# Substitutions in a minibinder against a Ruegeria DUF1833 protein

The target is a DUF1833 family protein from Ruegeria.

Target sequence: MSRPASRATKRARTALTPEDTQLAALEISHPDISRRVRIINDAPKRDRRIGRYKYKALGFNARIADDRPGRRPAAELSIDNVGREIIQWIDQAQATRTGIHGISVRVMAVTARGLAPVVAPDYDVSMGVLSITAKSRHVTAVLGFDPQIGRPAVMMRHDPATSPGLF

Starting binder: SKAALRAEKREMERALRIASWLLGKQYRQAVAADGEKAEEYKKEYEEYLAKLLRVGGEYIQELEERIAQ

Modelled complex:
Amino acid sequence: MSRPASRATKRARTALTPEDTQLAALEISHPDISRRVRIINDAPKRDRRIGRYKYKALGFNARIADDRPGRRPAAELSIDNVGREIIQWIDQAQATRTGIHGISVRVMAVTARGLAPVVAPDYDVSMGVLSITAKSRHVTAVLGFDPQIGRPAVMMRHDPATSPGLF
Amino acid sequence: SKAALRAEKREMERALRIASWLLGKQYRQAVAADGEKAEEYKKEYEEYLAKLLRVGGEYIQELEERIAQ
């Protein structure tokens, strides 16, 4: 199988060049909150568009949670320099009936080509939230690799044919 | 159902691919920002990548076995 960079090149019909920058982005959503949080991890702190939406430049890092027997894998996500708007969004999500378990985190790999708009991510995946802690400037979340944590799976376990986008 | 298990396997495979890529990107960025600690960052990256591949691979294998039943 090809590396993510070679798949992006195939989709764009362009070879990866030194001007191409591979970036990670997040789209965080909750079914009861119409506004989404959109973040891109770009070292120069430059906001970017992906498709129709603007992504705010914020640093974030991931690590893999400690291995435990019989436990499914989980990722730990840390987001830096979080402003009031994102903290308020998380507080709003926690106040919903489903709480943090309604939160979905879409992780994206994108290729930015100089000044050209980014049309779509090269790869993406959505994960659920097992726990989330928001401090004045920092958010830490544990993401489940099991899409069923706290929400219907994108594939809808009992009716896969009705999920957004077919399998 | 088998269809649900196959969908879960595909989602896990996508998650592992992007997580592996993200760990590598973080490592390269850390070295670029502070090359003096390059060996420390390399060890951390290798540890997380090994953990990801082991735990994720075992989970995928379990799904494959359930699908084969």

Every structure and outcome here is a computer prediction, and nothing has been measured in the lab.

1. The first mutant changes the binder's leucine 52 to glutamate and tyrosine 59 to proline, both in its second helix. Leu52 rests on target Ile64 and Phe145, while Tyr59 hydrogen-bonds to target Arg72. Predicted affinity falls, and no reliable binding arrangement emerges. A charge among greasy residues and a helix-breaking proline are both plausible causes.

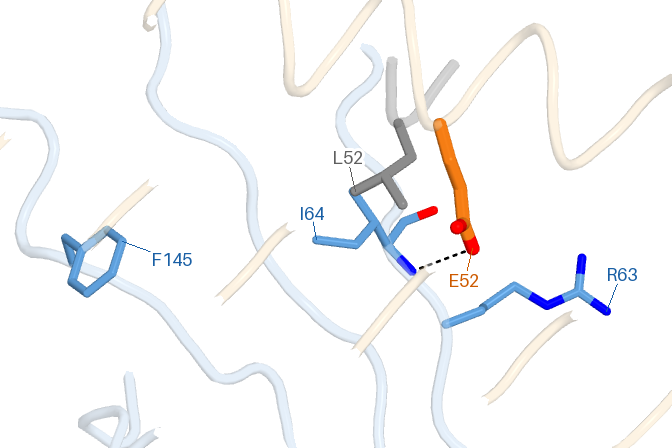
Leucine 52 to glutamate, with the old side chain gray, the new one orange, and target Arg63, Ile64 and Phe145 blue. The close-ups each come from a single predicted structure, whose polar contacts are dashed; the text goes by what most predictions agree on, which may be fewer bonds.

2. Back on the starting design, this mutant takes arginine 10 to phenylalanine and lysine 51 to arginine. Arg10 has no regular partner, whereas Lys51 lies against target Ile64 and forms a salt bridge with Asp66. The pair is predicted to impair binding. Arginine keeps lysine's charge, and the complex is too uncertain to explain the loss.

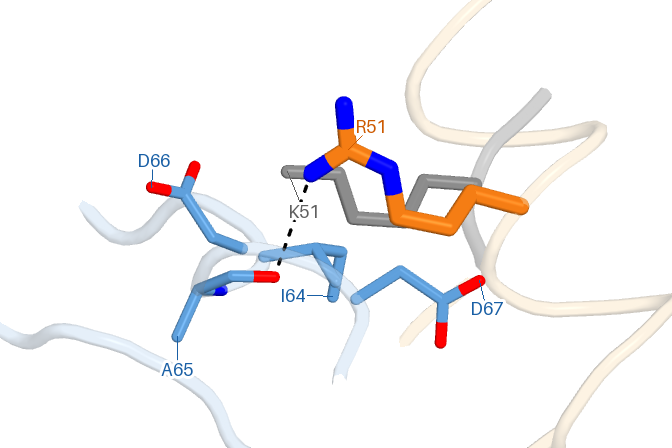
Lysine 51 to arginine, near target Ile64, Asp66 and Asp67.

3. Leucine 22 to tyrosine alters a residue in the first helix that touches target Ala62. The substitution is predicted to be damaging. Its new contacts cannot be assigned, but the ring may be too bulky for a spot so near the target's strand.

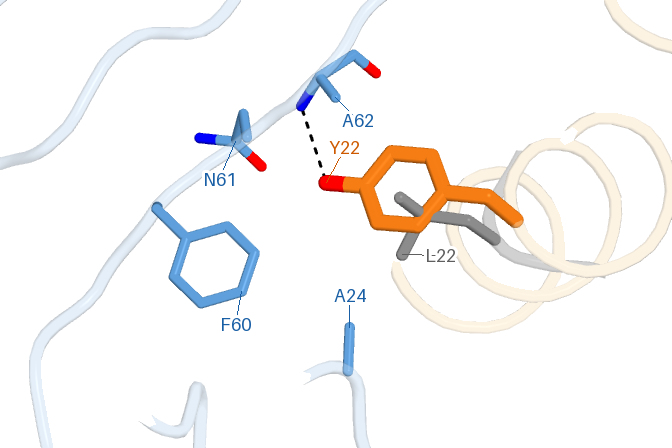
Leucine 22 to tyrosine, with target Ala24, Phe60, Asn61 and Ala62.

4. Glutamate 11 to glutamine, arginine 17 to lysine, tryptophan 21 to phenylalanine and glutamine 26 to asparagine come together. On the target, Glu11 touches Pro147, Arg17 meets Tyr123, Trp21 covers Gln22 through Ala24 and Ala109, and Gln26 hydrogen-bonds to the Ala62 backbone. Predicted affinity falls, leaving the binder's placement uncertain. Three replacements are smaller than the originals, so lost reach is a possible reason.

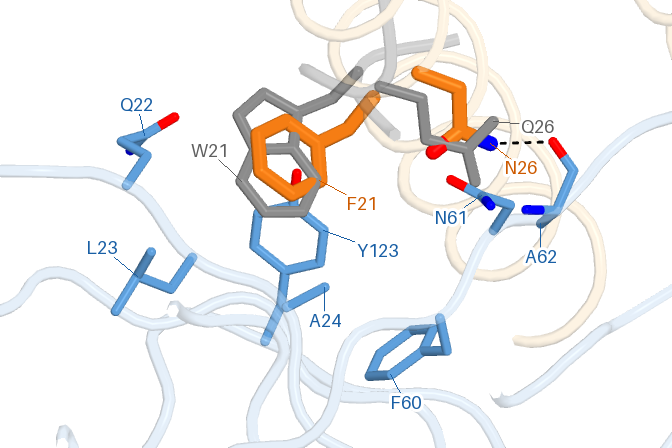
Tryptophan 21 to phenylalanine and glutamine 26 to asparagine, with target Leu23, Ala24, Ala62 and Tyr123.

5. This mutant combines glutamate 8 to tyrosine, leucine 22 to glutamate, glutamine 26 to leucine and tyrosine 48 to glutamate. Glu8 pairs with target Arg72, Leu22 and Gln26 meet target Ala62, and Tyr48 leans on target Arg63 and Ile64. The set is predicted to be severely damaging and yields no dependable complex. It may bury new charges, and leucine's side chain cannot supply glutamine's hydrogen bond.

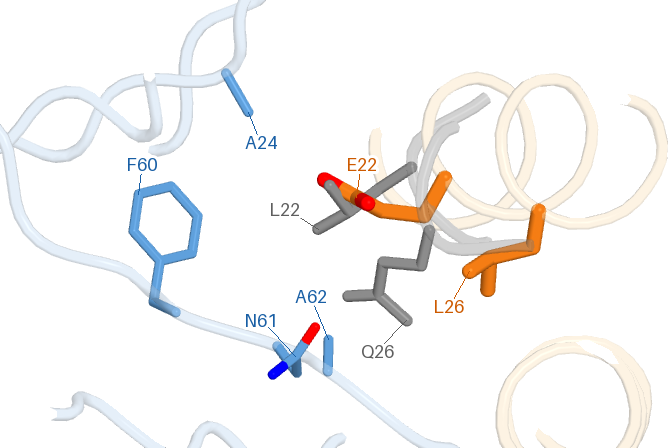
Glutamine 26 to leucine and leucine 22 to glutamate, overlaid on the earlier pose beside target Ala24, Phe60, Asn61 and Ala62.

6. Next come arginine 14 to glutamate, leucine 22 to glutamine, lysine 25 to glycine and arginine 66 to glutamine. Arg14 grazes target Asp124, Leu22 touches target Ala62, Lys25 contacts target Gln22 and Leu23, and Arg66 has no lasting partner. Predicted affinity falls sharply. The new contacts are unresolved, though glutamate could repel Asp124 and glycine could loosen the helix.

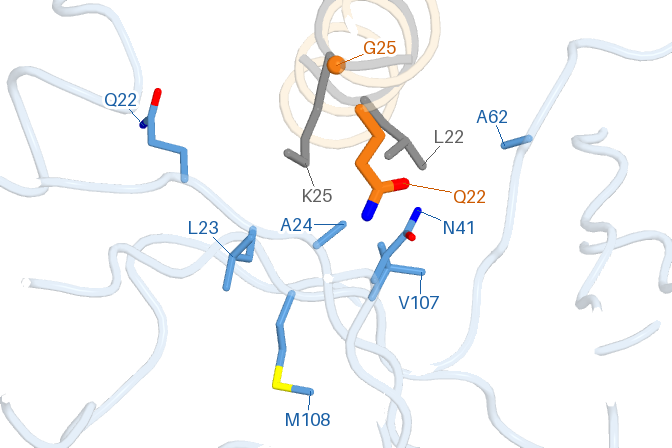
Lysine 25 to glycine and leucine 22 to glutamine, overlaid on the earlier pose beside target Gln22, Leu23 and Ala62.

7. Arginine 10 to leucine accompanies isoleucine 18 to phenylalanine. Arg10 makes no consistent contact, while Ile18 nestles among target Val107, Met108, Ala109, Tyr123 and Val125. The mutant is predicted to impair binding and cannot be placed reliably. Phenylalanine may crowd the space that isoleucine fills.

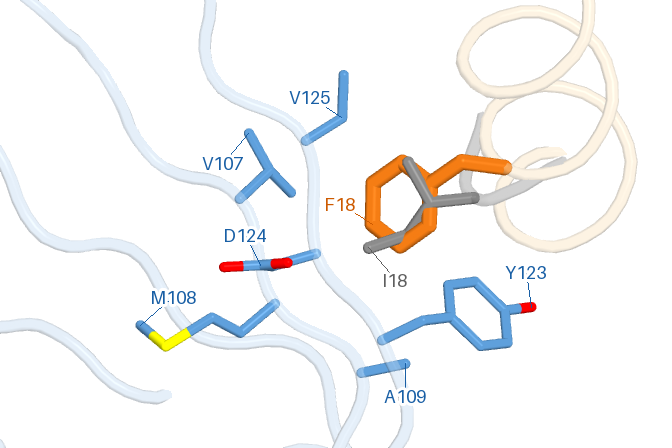
Isoleucine 18 to phenylalanine, among target Val107, Met108, Tyr123 and Val125.

8. Glutamate 8 to tryptophan replaces a side chain that forms a salt bridge with target Arg72 and also lies near the like-charged Asp146. Predicted affinity falls steeply. No trustworthy structure shows why, but the salt bridge may outweigh any repulsion, or the large ring may fit poorly.

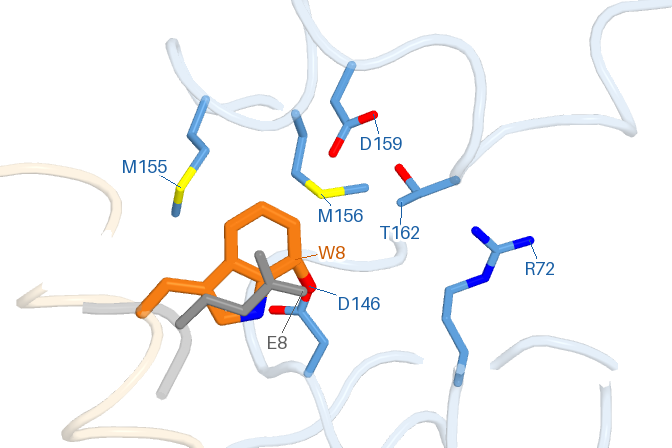
Glutamate 8 to tryptophan, with target Arg72, Asp146, Met155 and Met156.

9. This mutant carries glutamate 8 to aspartate, arginine 10 to alanine, methionine 12 to leucine and glutamine 26 to phenylalanine. Arg10 is unpartnered, Glu8 reaches target Arg72, Met12 touches target Pro73 and Phe145, and Gln26 meets target Asn61 and Ala62. The combination is predicted to be damaging, so the starting binder is still the best design so far. With the complex uncertain, the shorter acid and the loss of glutamine's amide are only candidate explanations.

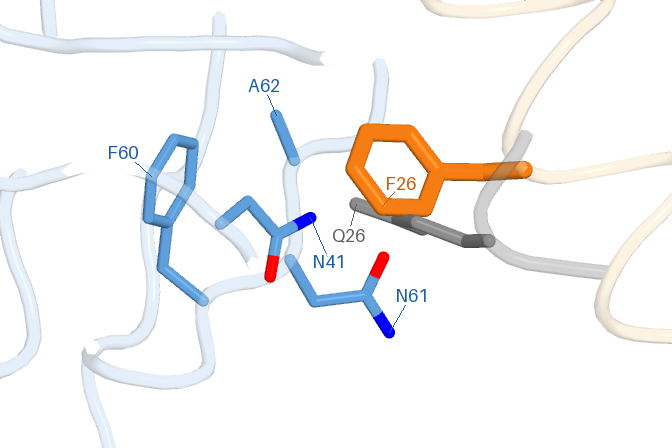
Glutamine 26 to phenylalanine, near target Asn41, Phe60, Asn61 and Ala62.

10. Glutamate 11 to histidine changes a residue in the first helix that rests on target Pro147. Predicted affinity rises greatly, and this becomes the best design so far. His11 touches target Val125, Phe145 and Pro147 and hydrogen-bonds to the backbones of Ser126 and Phe145. The gain may reflect this fuller fit, along with the removal of a negative charge near target Asp146.

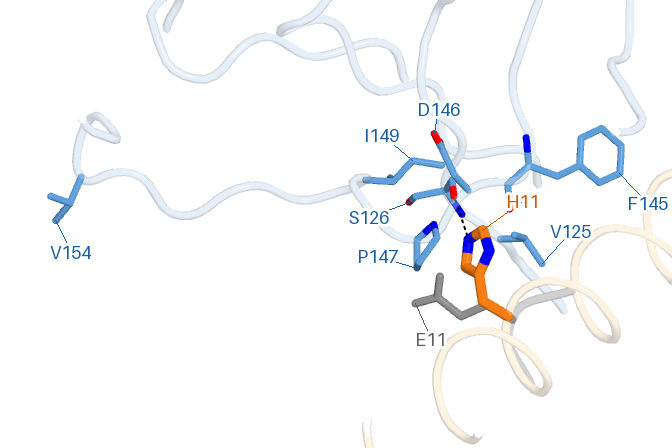
Glutamate 11 to histidine, with target Val125, Ser126, Phe145, Asp146 and Pro147.

11. With His11 in place, the mutant adds methionine 12 to alanine and valine 55 to leucine. Both original residues touch target Pro73, and Met12 also meets target Phe145. The pair is predicted to be advantageous and is kept. Ala12 only brushes Phe145, while Leu55 holds the Pro73 contact and binder Tyr59 joins it. Trimming one helix may let the other settle against this target loop.

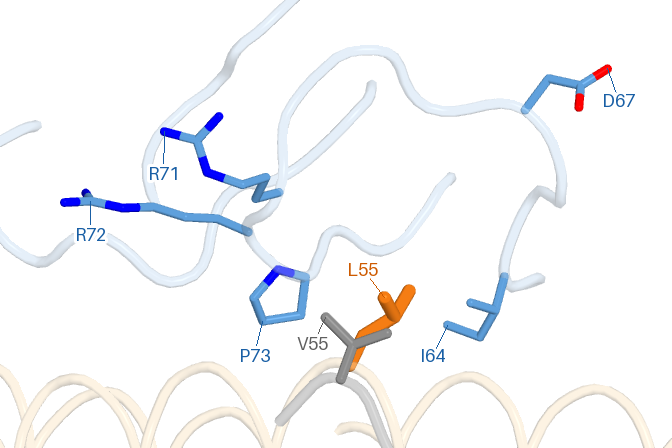
Valine 55 to leucine, near target Ile64, Arg72 and Pro73.

12. Alanine 15 to valine, leucine 16 to valine, lysine 25 to leucine and tyrosine 48 to glutamine are made together. On the target, Ala15 now touches Met127 and Phe145, Leu16 meets Phe145, Lys25 lies along Gln22 and Leu23, and Tyr48 contacts Arg63 and Ile64. The mutant is predicted to improve binding, and all four carry forward. The valines keep the same partners, Leu25 extends to target Ala24, and Gln48 hydrogen-bonds to the target's Ile64 backbone. Binder Arg28 gains a hydrogen bond to target Gln22, while His11 loses its bonds to the target backbone. Snugger nonpolar packing may help, but no single substitution can be credited.

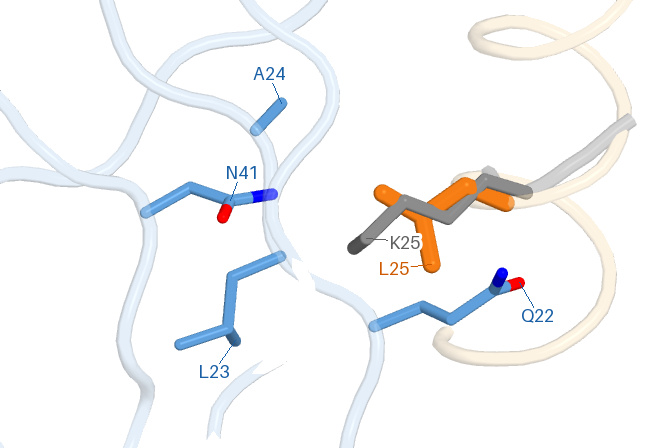
Lysine 25 to leucine, beside target Gln22, Leu23 and Ala24.

13. Histidine 11 to glutamine replaces a ring that now sits against target Asp146 and Pro147. The substitution is predicted to be tolerated, with no clear gain, so histidine stays. Gln11 keeps both contacts and hydrogen-bonds to the target's Ser126 backbone. This suggests that a neutral polar group matters more here than the ring itself.

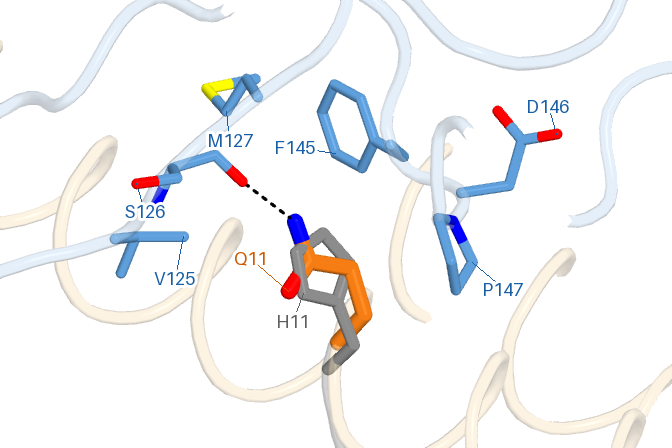
Histidine 11 to glutamine, with target Ser126, Asp146 and Pro147.

14. This mutant has glutamate 8 to arginine, valine 15 to glutamine, glutamine 26 to asparagine and tyrosine 27 to phenylalanine. Glu8 pairs with target Arg72, Val15 touches target Met127 and Phe145, Gln26 bonds to target Ala62, and Tyr27 has no regular contact. Predicted affinity falls. Arg8 loses the salt bridge, while Asn26 keeps the backbone bond. Gln15 bonds to the target's Ser126 backbone but brings an amide among greasy side chains. That mismatch or the charge reversal may be responsible.

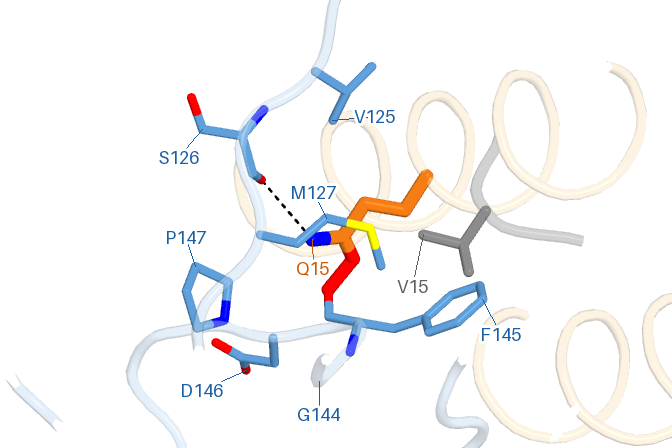
Valine 15 to glutamine, among target Val125, Ser126, Met127 and Phe145.

15. Histidine 11 to glutamine returns with arginine 14 to lysine, valine 15 to leucine and arginine 54 to glutamate. His11 and Val15 have the partners just described, Arg14 hydrogen-bonds to the target's Asp124 backbone, and Arg54 pairs with target Asp67. Together they are predicted to impair binding. That hydrogen bond and salt bridge vanish, although binder Glu58 finds target Arg71. Leu15 reaches target Pro73 while binder Leu52 loses target Phe145, so crowding may add to the cost of the lost bonds.

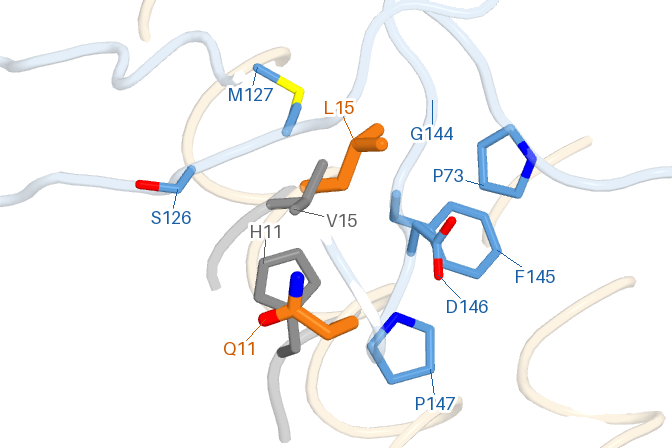
Histidine 11 to glutamine and valine 15 to leucine, with target Pro73, Met127, Phe145 and Pro147.

16. Here histidine 11 to glutamine and valine 15 to leucine join tryptophan 21 to phenylalanine and glutamate 46 to lysine. His11 and Val15 start from the same contacts, Trp21 spans target Leu23, Ala24, Ala109 and Tyr123, and Glu46 has no stable partner. The mutant is predicted to be very damaging. Phe21 misses Tyr123, Leu15 loses target Phe145, and Gln11 merely skims target Ser126. Binder Ile18 also loses target Met108 and Asp124, suggesting that the first helix sits less well despite new contacts elsewhere.

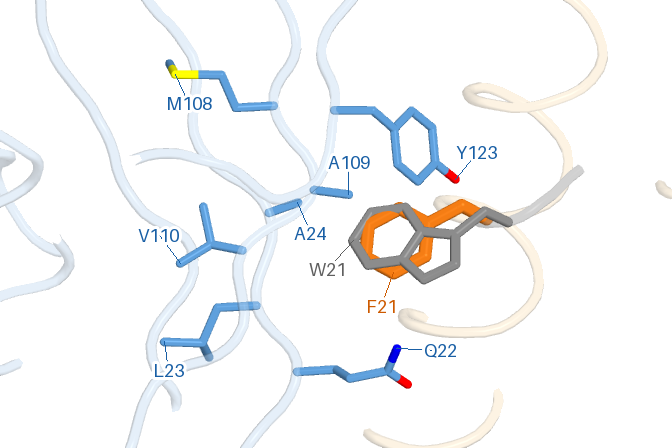
Tryptophan 21 to phenylalanine, with target Leu23, Ala24, Ala109 and Tyr123.

17. Arginine 54 to tyrosine replaces the binder's salt-bridge partner for target Asp67. Predicted affinity is essentially unchanged, and arginine is retained. Tyr54 makes no persistent contact, so this bridge appears dispensable. The loss in mutant 15 more likely comes from its other substitutions or from placing an acid near Asp67.

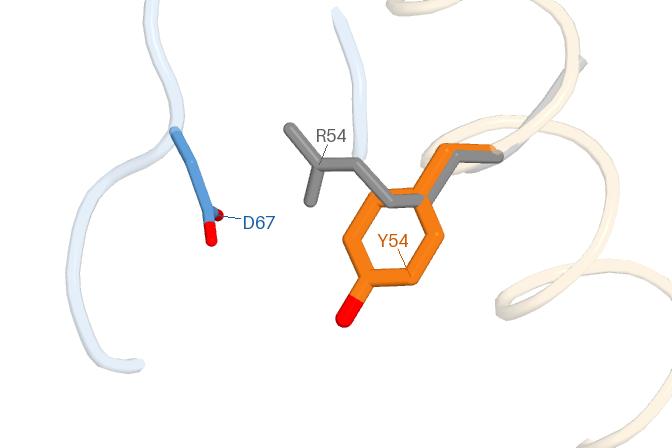
Arginine 54 to tyrosine, near target Asp67.

The best design overall is mutant 12, with predicted binding far better than the start's. It carries the substituted residues His11, Ala12, Val15, Val16, Leu25, Gln48 and Leu55.

Final binder: SKAALRAEKRHAERVVRIASWLLGLQYRQAVAADGEKAEEYKKEYEEQLAKLLRLGGEYIQELEERIAQ

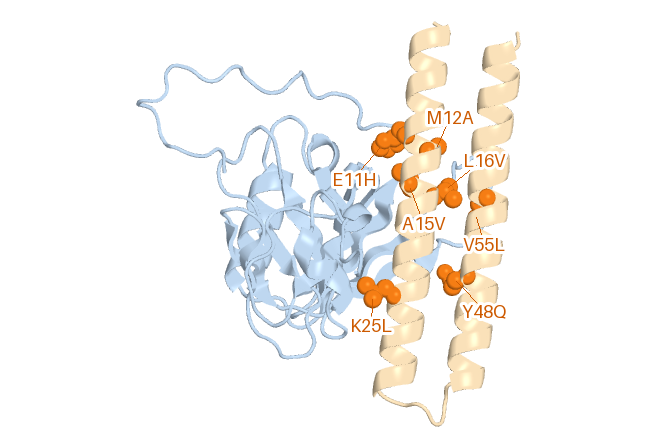
The final complex, with the target pale blue, the binder pale orange and the side chains that differ from the start as orange spheres.

For this target, the predictions favor a first helix with a closely fitted nonpolar face. Binder Val15 and Val16 meet target Phe145, while binder Ile18, Trp21, Leu22 and Leu25 cover the target's strands. From the second helix, Leu52 and Tyr59 also close around target Phe145. Among the binder's polar positions, the predictions favor histidine or glutamine over glutamate at 11, and glutamate at 8 facing target Arg72. Binder Arg14, Gln26 and Gln48 supply hydrogen bonds to the target backbone, and Lys51 pairs with target Asp66, whereas the salt bridge from Arg54 looks optional.

The clearest things to avoid, each predicted to be damaging alone, are tryptophan at binder position 8 and tyrosine at 22. Combined mutants argue more tentatively against side chains larger than valine at 15, an aromatic ring at 18, a smaller ring at 21, acids on the nonpolar face, and glycine or proline within the helices.